Designing a minibinder for a bacterial GIY-YIG domain-containing protein

The target is a GIY-YIG domain-containing protein from bacteria.

Target sequence: MSKWSDWRPFPDPRSGSYLSAPFGIGVYELRNRGTGELVLYGKSKNVARRMSSILPPPLGAGTRNNLAKREYVLKHLAEIDYRTMACADEAAALAAEANLRSSNKYRFPT

Starting binder sequence: QSVESVLEKIQKVIDSNSDNAVEKIIEILSKQRLTLEELKEIFKELREKYDDLPVQHVIGLFRKYSKINKSLSPSEIEELEKFLLSQ

Structure prediction before any mutation:
Amino acid sequence: MSKWSDWRPFPDPRSGSYLSAPFGIGVYELRNRGTGELVLYGKSKNVARRMSSILPPPLGAGTRNNLAKREYVLKHLAEIDYRTMACADEAAALAAEANLRSSNKYRFPT
Amino acid sequence: QSVESVLEKIQKVIDSNSDNAVEKIIEILSKQRLTLEELKEIFKELREKYDDLPVQHVIGLFRKYSKINKSLSPSEIEELEKFLLSQ
Repeated sequence: MSKWSDWRPFPDPRSGSYLSAPFGIGVYELRNRGTGELVLYGKSKNVARRMSSILPPPLGAGTRNNLAKREYVLKHLAEIDYRTMACADEAAALAAEANLRSSNKYRFPT
Repeated sequence: QSVESVLEKIQKVIDSNSDNAVEKIIEILSKQRLTLEELKEIFKELREKYDDLPVQHVIGLFRKYSKINKSLSPSEIEELEKFLLSQ
């Protein structure tokens, strides 16, 4: 049975923190710890790779610019938590993603 | 042989697809007496297999474990970081 990991602070690798996420299929979500607001979610065939792409170097591996999601996470980085759910297969990951989408609780629903 | 056996253990962790895979991989590495060159080889092989591992986070974790459990020198850690970022 797939379960959410504990919430962890979103890492700044310059300070020795690290992203702890599965290298396979699953879902992830971010929250603002200070407000409790869910920020964004996603599904990926490689959750660690997907999450490392959220922010640009040196904080991550992303190349995205001028995105509201990225700017929000950068602005609030000290308050961002993440958690992951490794899934057994694509069907389980799709079902998990659909549940997250249907909740309509995310600041960035897409 | 030592690099190969470490990579096999890492492969099993990755195949198990767990939320704490990174901690398990770092524990495998920390239990070994790995030289800088062996670590370079391990990360090179992993990147070839899994496309764009989040090496920036692994560098931070290696620095942390090297200070507590097994030491690469600060200069060796910097060299590993430069190597991984230059890939």

Every structure here is computed, and every statement about binding is inferred from those structures, with nothing measured.

Binder loop residue D19 lies against target S5, T84, M85 and A86, hydrogen bonding to T84 and the backbone of M85 and A86. What does the swap D19V do?

Prediction: Binding weakens. V19 keeps only a contact with target A86, and although binder D52, Q56 and H57 find new partners, H57 loses its hydrogen bond to the target. Valine's side chain cannot hydrogen bond, which probably makes it a poor match for this target strand. The starting sequence remains the working design.

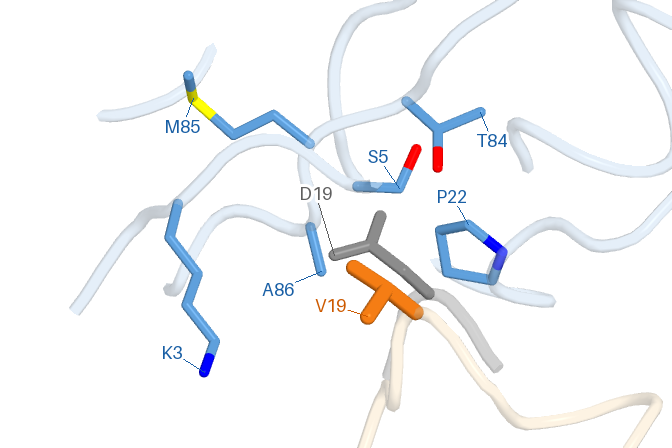
D19V is shown with the old side chain gray, the new one orange, and target K3, S5, P22, T84, M85 and A86 blue. Dashes in these pictures mark polar contacts in a single prediction; a bond that most other predictions lack is treated as absent in the text.

Next along the loop, binder N20 only grazes target S20. Does N20T make a difference?

Prediction: Binding is expected to stay about the same. Threonine sits just as lightly against target S20, so there seems little to gain or lose. The working design keeps N20.

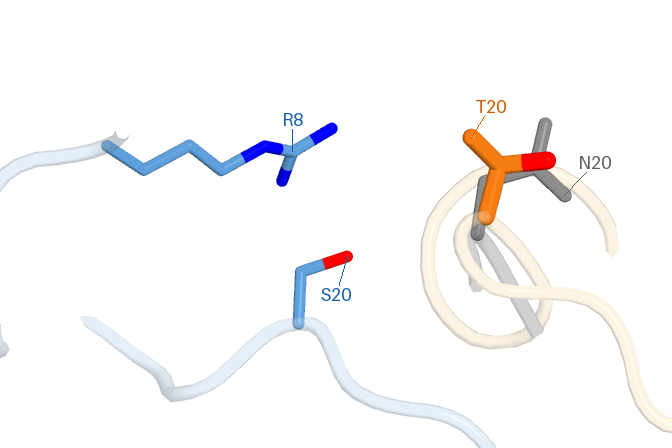
N20T is shown beside target R8 and S20.

In the binder's fourth helix, H57 rests on target L19 and hydrogen bonds to its backbone. How does H57P fare?

Prediction: This swap is predicted to strengthen binding. P57 settles against target S52, and binder D52 gains a backbone hydrogen bond with target N46. Proline is often tolerated near the start of a helix, and its compact ring may let this stretch sit better on the target. H57P enters the working design.

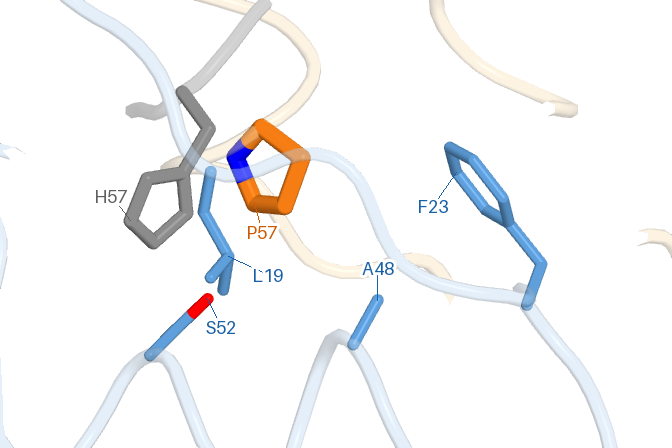
H57P is shown with target L19, F23, A48 and S52, the old binder laid onto the new pose.

Binder E23, in the second helix, forms a salt bridge with target R8 and a hydrogen bond with target S20. What follows from E23D, which keeps the charge on a shorter side chain?

Prediction: Modelled binding strengthens. D23 retains the salt bridge, hydrogen bonds to target Y18 and makes a backbone hydrogen bond with target S20. Further backbone bonds join binder D19 to target A21 and binder V22 to target S20, suggesting that the shorter acid lets the chains draw together. E23D is carried forward.

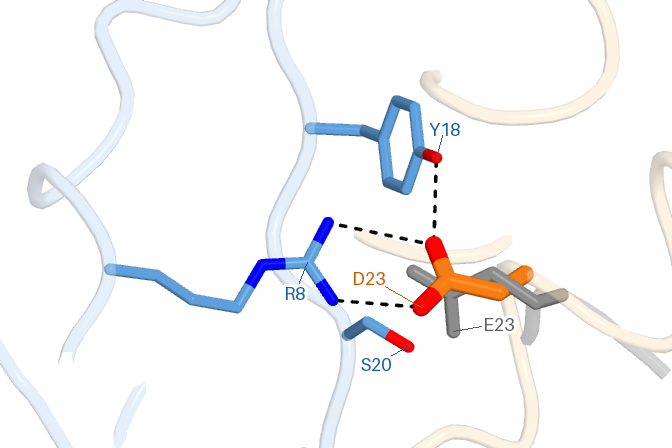
E23D appears with target R8, Y18 and S20.

Binder D19 now touches target S5 and A86, hydrogen bonds to T84 and the A86 backbone, and pairs backbone to backbone with target A21. What about D19P?

Prediction: The variant is predicted to bind far more weakly and is dropped. P19 only skims the surface, and binder V22 and D23 lose their backbone bonds with target S20. Like valine, proline lacks the carboxylate. It also has no backbone NH and restricts the loop's shape, which may explain the larger cost.

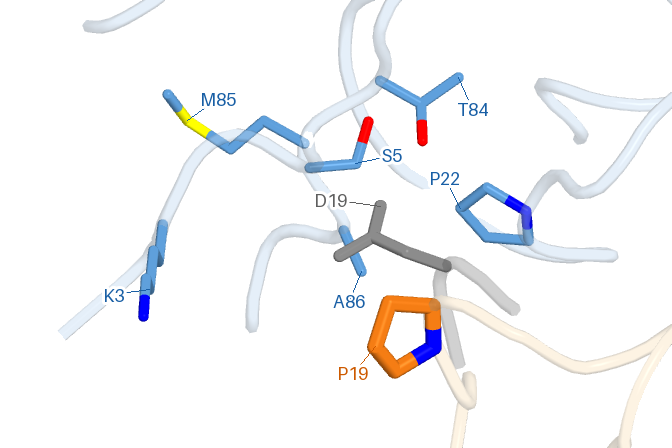
D19P is drawn among target K3, S5, P22, T84, M85 and A86.

In the same loop, binder N17 lies on target G24 and hydrogen bonds to the target backbone at G24, I25 and C87. What is the effect of N17V?

Prediction: Expected binding falls sharply. The variant cannot be placed reliably on the target, so its contacts are unknown. A likely cause is the loss of asparagine's amide, which can both donate and accept hydrogen bonds. N17 stays.

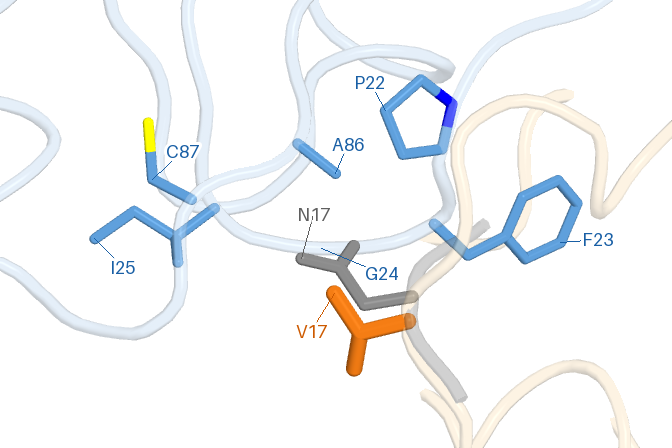
N17V is shown near target P22, F23, G24, I25, A86 and C87.

Leucine is closer to asparagine in shape, though nonpolar. Facing the same target backbone at G24, I25 and C87, how does the binder swap N17L do?

Prediction: It too is predicted to weaken binding greatly, again with no trustworthy arrangement of the complex. Similar shape apparently cannot stand in for the polar amide, and the working design is unchanged.

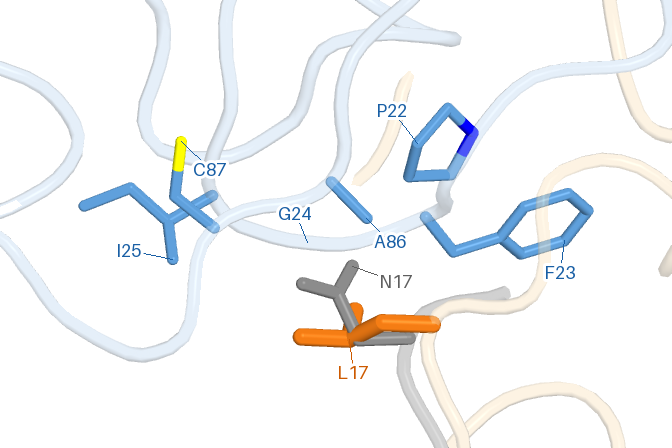
N17L is laid onto the earlier design's pose, with target P22, F23, G24, I25, A86 and C87.

From the binder's first helix, I14 presses on the ring of target F23. What happens when I14V removes a carbon?

Prediction: Computed binding weakens, so I14 is retained. V14 still reaches target F23, but binder V58 no longer does. The smaller side chain may loosen the hydrophobic cluster around that ring.

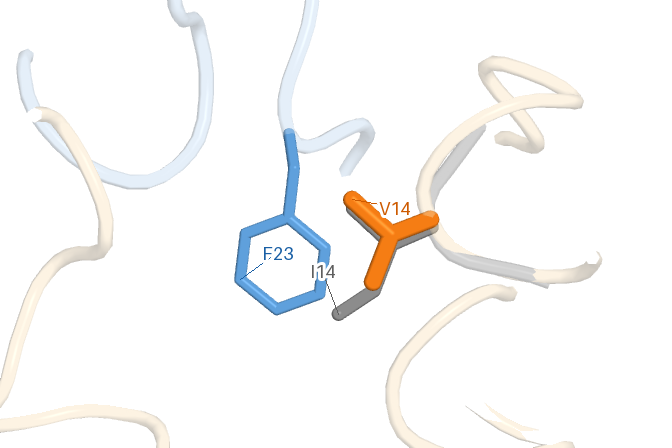
I14V is shown next to target F23.

Binder loop residue L53 also meets target F23, and it makes a backbone hydrogen bond with target R49. Where does L53A lead?

Prediction: It leads to weaker predicted binding. A53 rests against target R49 but misses F23, binder V58 also loses F23, and binder D52 gives up a hydrogen bond to target N46. Leucine's bulk probably helps enclose the ring, and the working design keeps it.

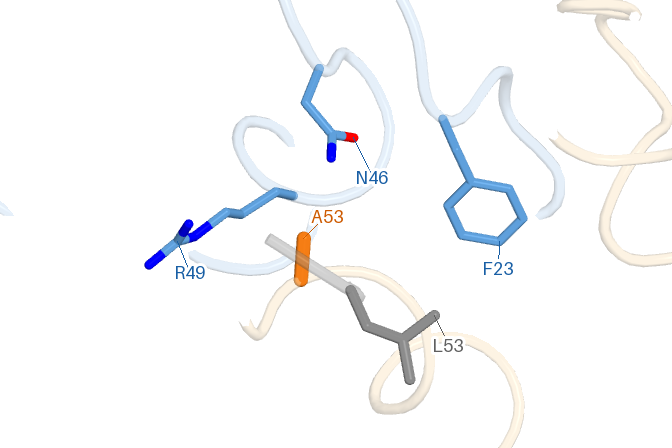
L53A appears with target F23, N46 and R49.

In the working design, P57 sits among target L19, A48 and S52. How does the target respond to P57I?

Prediction: A large loss of binding is expected. I57 contacts target F23 instead, binder V58 loses that ring, and binder D52 and L53 lose their backbone bonds with target N46 and R49. Since histidine also trails proline, this spot seems to prefer proline's compactness or backbone shape to a larger side chain. P57 remains.

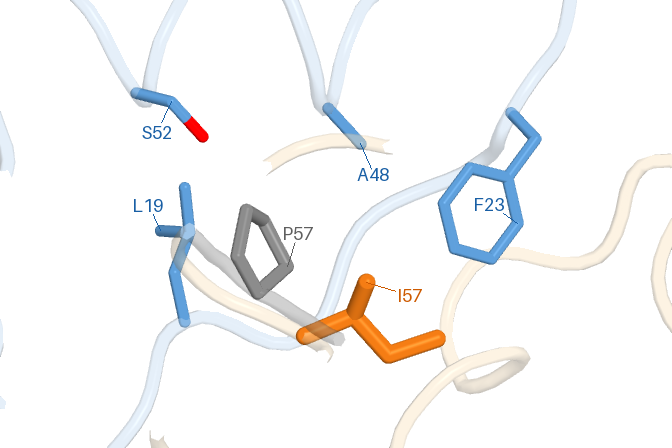
P57I is drawn with target L19, F23, A48 and S52.

Binder I14 touches target F23, while binder N17 bonds to the target backbone at G24, I25 and C87. What if both change, as I14M/N17E?

Prediction: The pair is predicted to weaken binding severely and is set aside. No dependable placement emerges from which to read contacts. Glutamate cannot donate hydrogen bonds as the amide does, and the earlier swaps at position 17 make it a suspect, but this variant cannot separate its effect from methionine's.

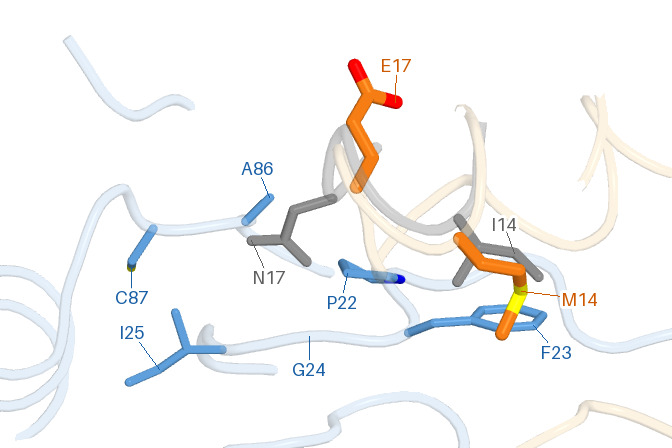
I14M/N17E is laid onto the earlier design's pose, with target P22, F23, G24, I25, A86 and C87.

Binder Q56, early in the fourth helix, makes only glancing contact with target S52. What comes of Q56P, which puts two prolines side by side?

Prediction: Binding is predicted to strengthen. P56 lies against target S52 and L59, so its ring plausibly supplies a nonpolar contact that the flexible glutamine does not. The working design takes on Q56P.

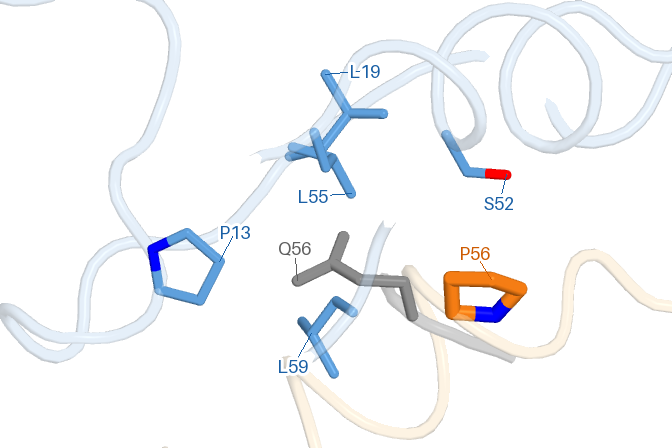
Q56P is shown among target P13, L19, S52, L55 and L59.

In the second helix, binder A21 touches target F23, and binder V22 contacts target Y18, L19, S20 and F23, with a backbone hydrogen bond to S20. How does A21T/V22A turn out?

Prediction: Together the swaps strengthen modelled binding, and both are kept. T21 stays on target F23, while A22 holds Y18 and S20, backbone bond included, but releases L19 and F23. Binder I25 now reaches target F23, and binder P57 gains contact with target L19 and L55. Redistributing bulk may let the neighbors fit more closely, though neither swap can be credited alone.

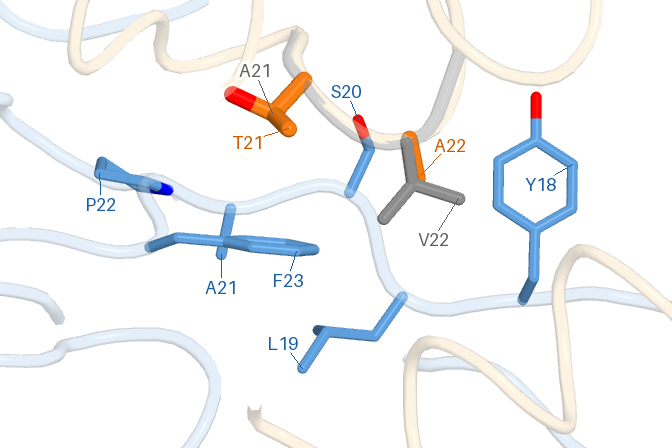
A21T/V22A appears with target Y18, L19, S20, A21, P22 and F23.

In this updated working design, N17 still lies on target G24 and bonds to the backbone of G24, I25 and C87. What does N17L do in this setting?

Prediction: Expected binding weakens, though less drastically than before. L17 merely brushes target F23, G24 and A86, without the amide's hydrogen bonds, and binder D52 loses a bond to target N46. The swaps adopted in between may help hold the complex together, but N17 is still preferred and stays.

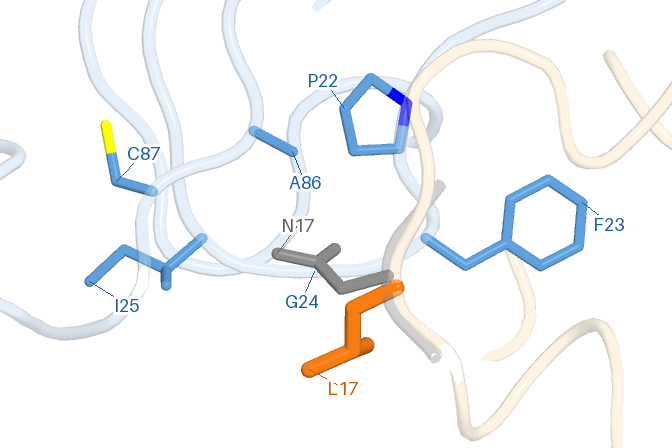
N17L is shown beside target P22, F23, G24, I25, A86 and C87.

Binder P56 leans on target S52 and L59. Does the polar swap P56N change the picture?

Prediction: Computed binding is essentially unchanged. N56 touches target L59 and hydrogen bonds to its backbone, while binder P57 loses target L55 and binder L85 loses target P58. The new bond may offset the lost packing, and reaching L59 may matter more here than proline's rigidity. The working design keeps P56.

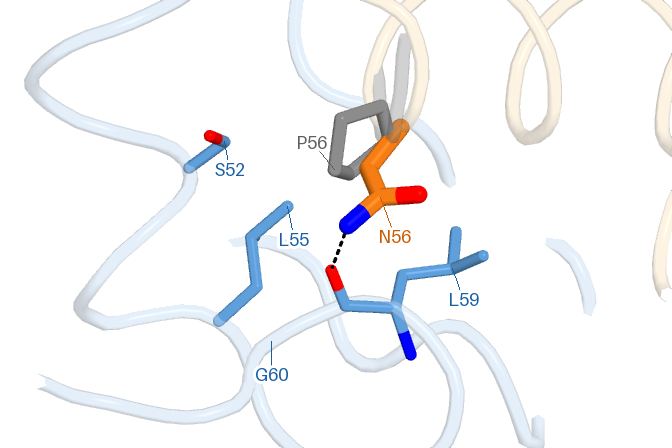
P56N is drawn with target S52, L55, L59 and G60.

Tryptophan offers a broad ring and a hydrogen bond donor. Where binder N17 bonds to the target backbone at G24, I25 and C87, what does N17W bring?

Prediction: Weaker binding is predicted, and the swap is not adopted. W17 spreads over target P22, F23, G24 and I25 and keeps hydrogen bonds to the I25 and C87 backbone, but not to G24. With so much contact added, the loss is not fully explained, although the small amide may simply fit this backbone better.

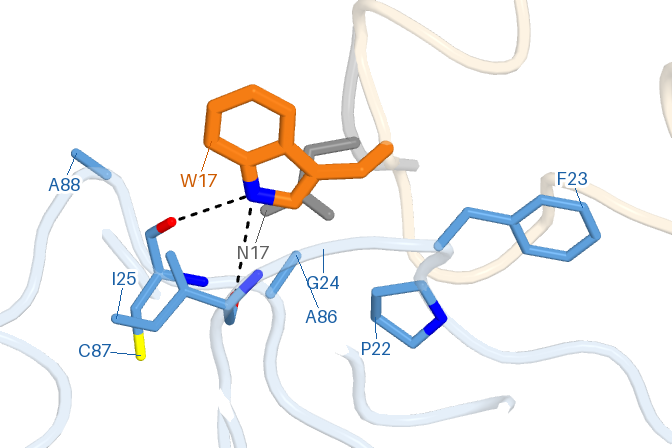
N17W appears among target P22, F23, G24, I25, A86, C87 and A88.

The best design overall carries A21T/V22A/E23D/Q56P/H57P. Its interface is modelled with confidence, and it is predicted to bind far more strongly than the starting binder.

Final binder sequence: QSVESVLEKIQKVIDSNSDNTADKIIEILSKQRLTLEELKEIFKELREKYDDLPVPPVIGLFRKYSKINKSLSPSEIEELEKFLLSQ

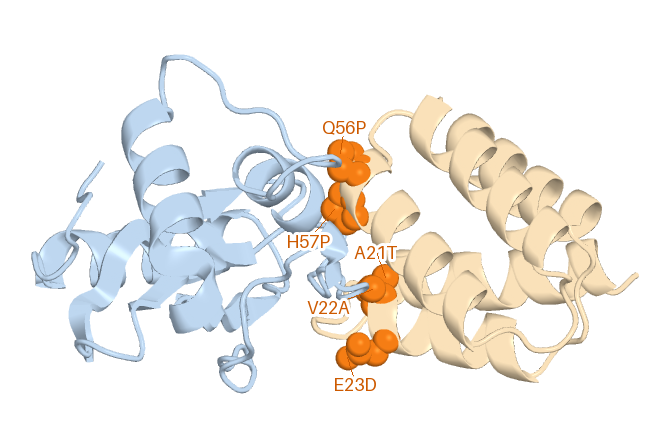
The whole final complex is shown with the target pale blue, the binder pale orange and the side chains that differ from the start as orange spheres.

What, then, does this target want from a binder? The predictions favor a hydrophobic enclosure for target F23, built from binder I14, T21, I25, L53, P54 and V58, with full-sized aliphatic side chains at 14 and 53. Beside it they favor short polar side chains: binder N17 for the target backbone at G24, I25 and C87, binder D19 for target T84 and A86, and binder D23 for target R8 and Y18. Threonine at binder position 21 and alanine at 22 are favored as a pair.

In the binder's fourth helix, the predictions favor proline at 57, against target L19, A48, S52 and L55, and a residue at 56 that reaches target L59, whether proline or asparagine. They argue against trimming binder I14 or L53, placing a larger side chain at 57, giving up the hydrogen bonds of binder D19, or replacing binder N17, even with a residue that touches more of the target.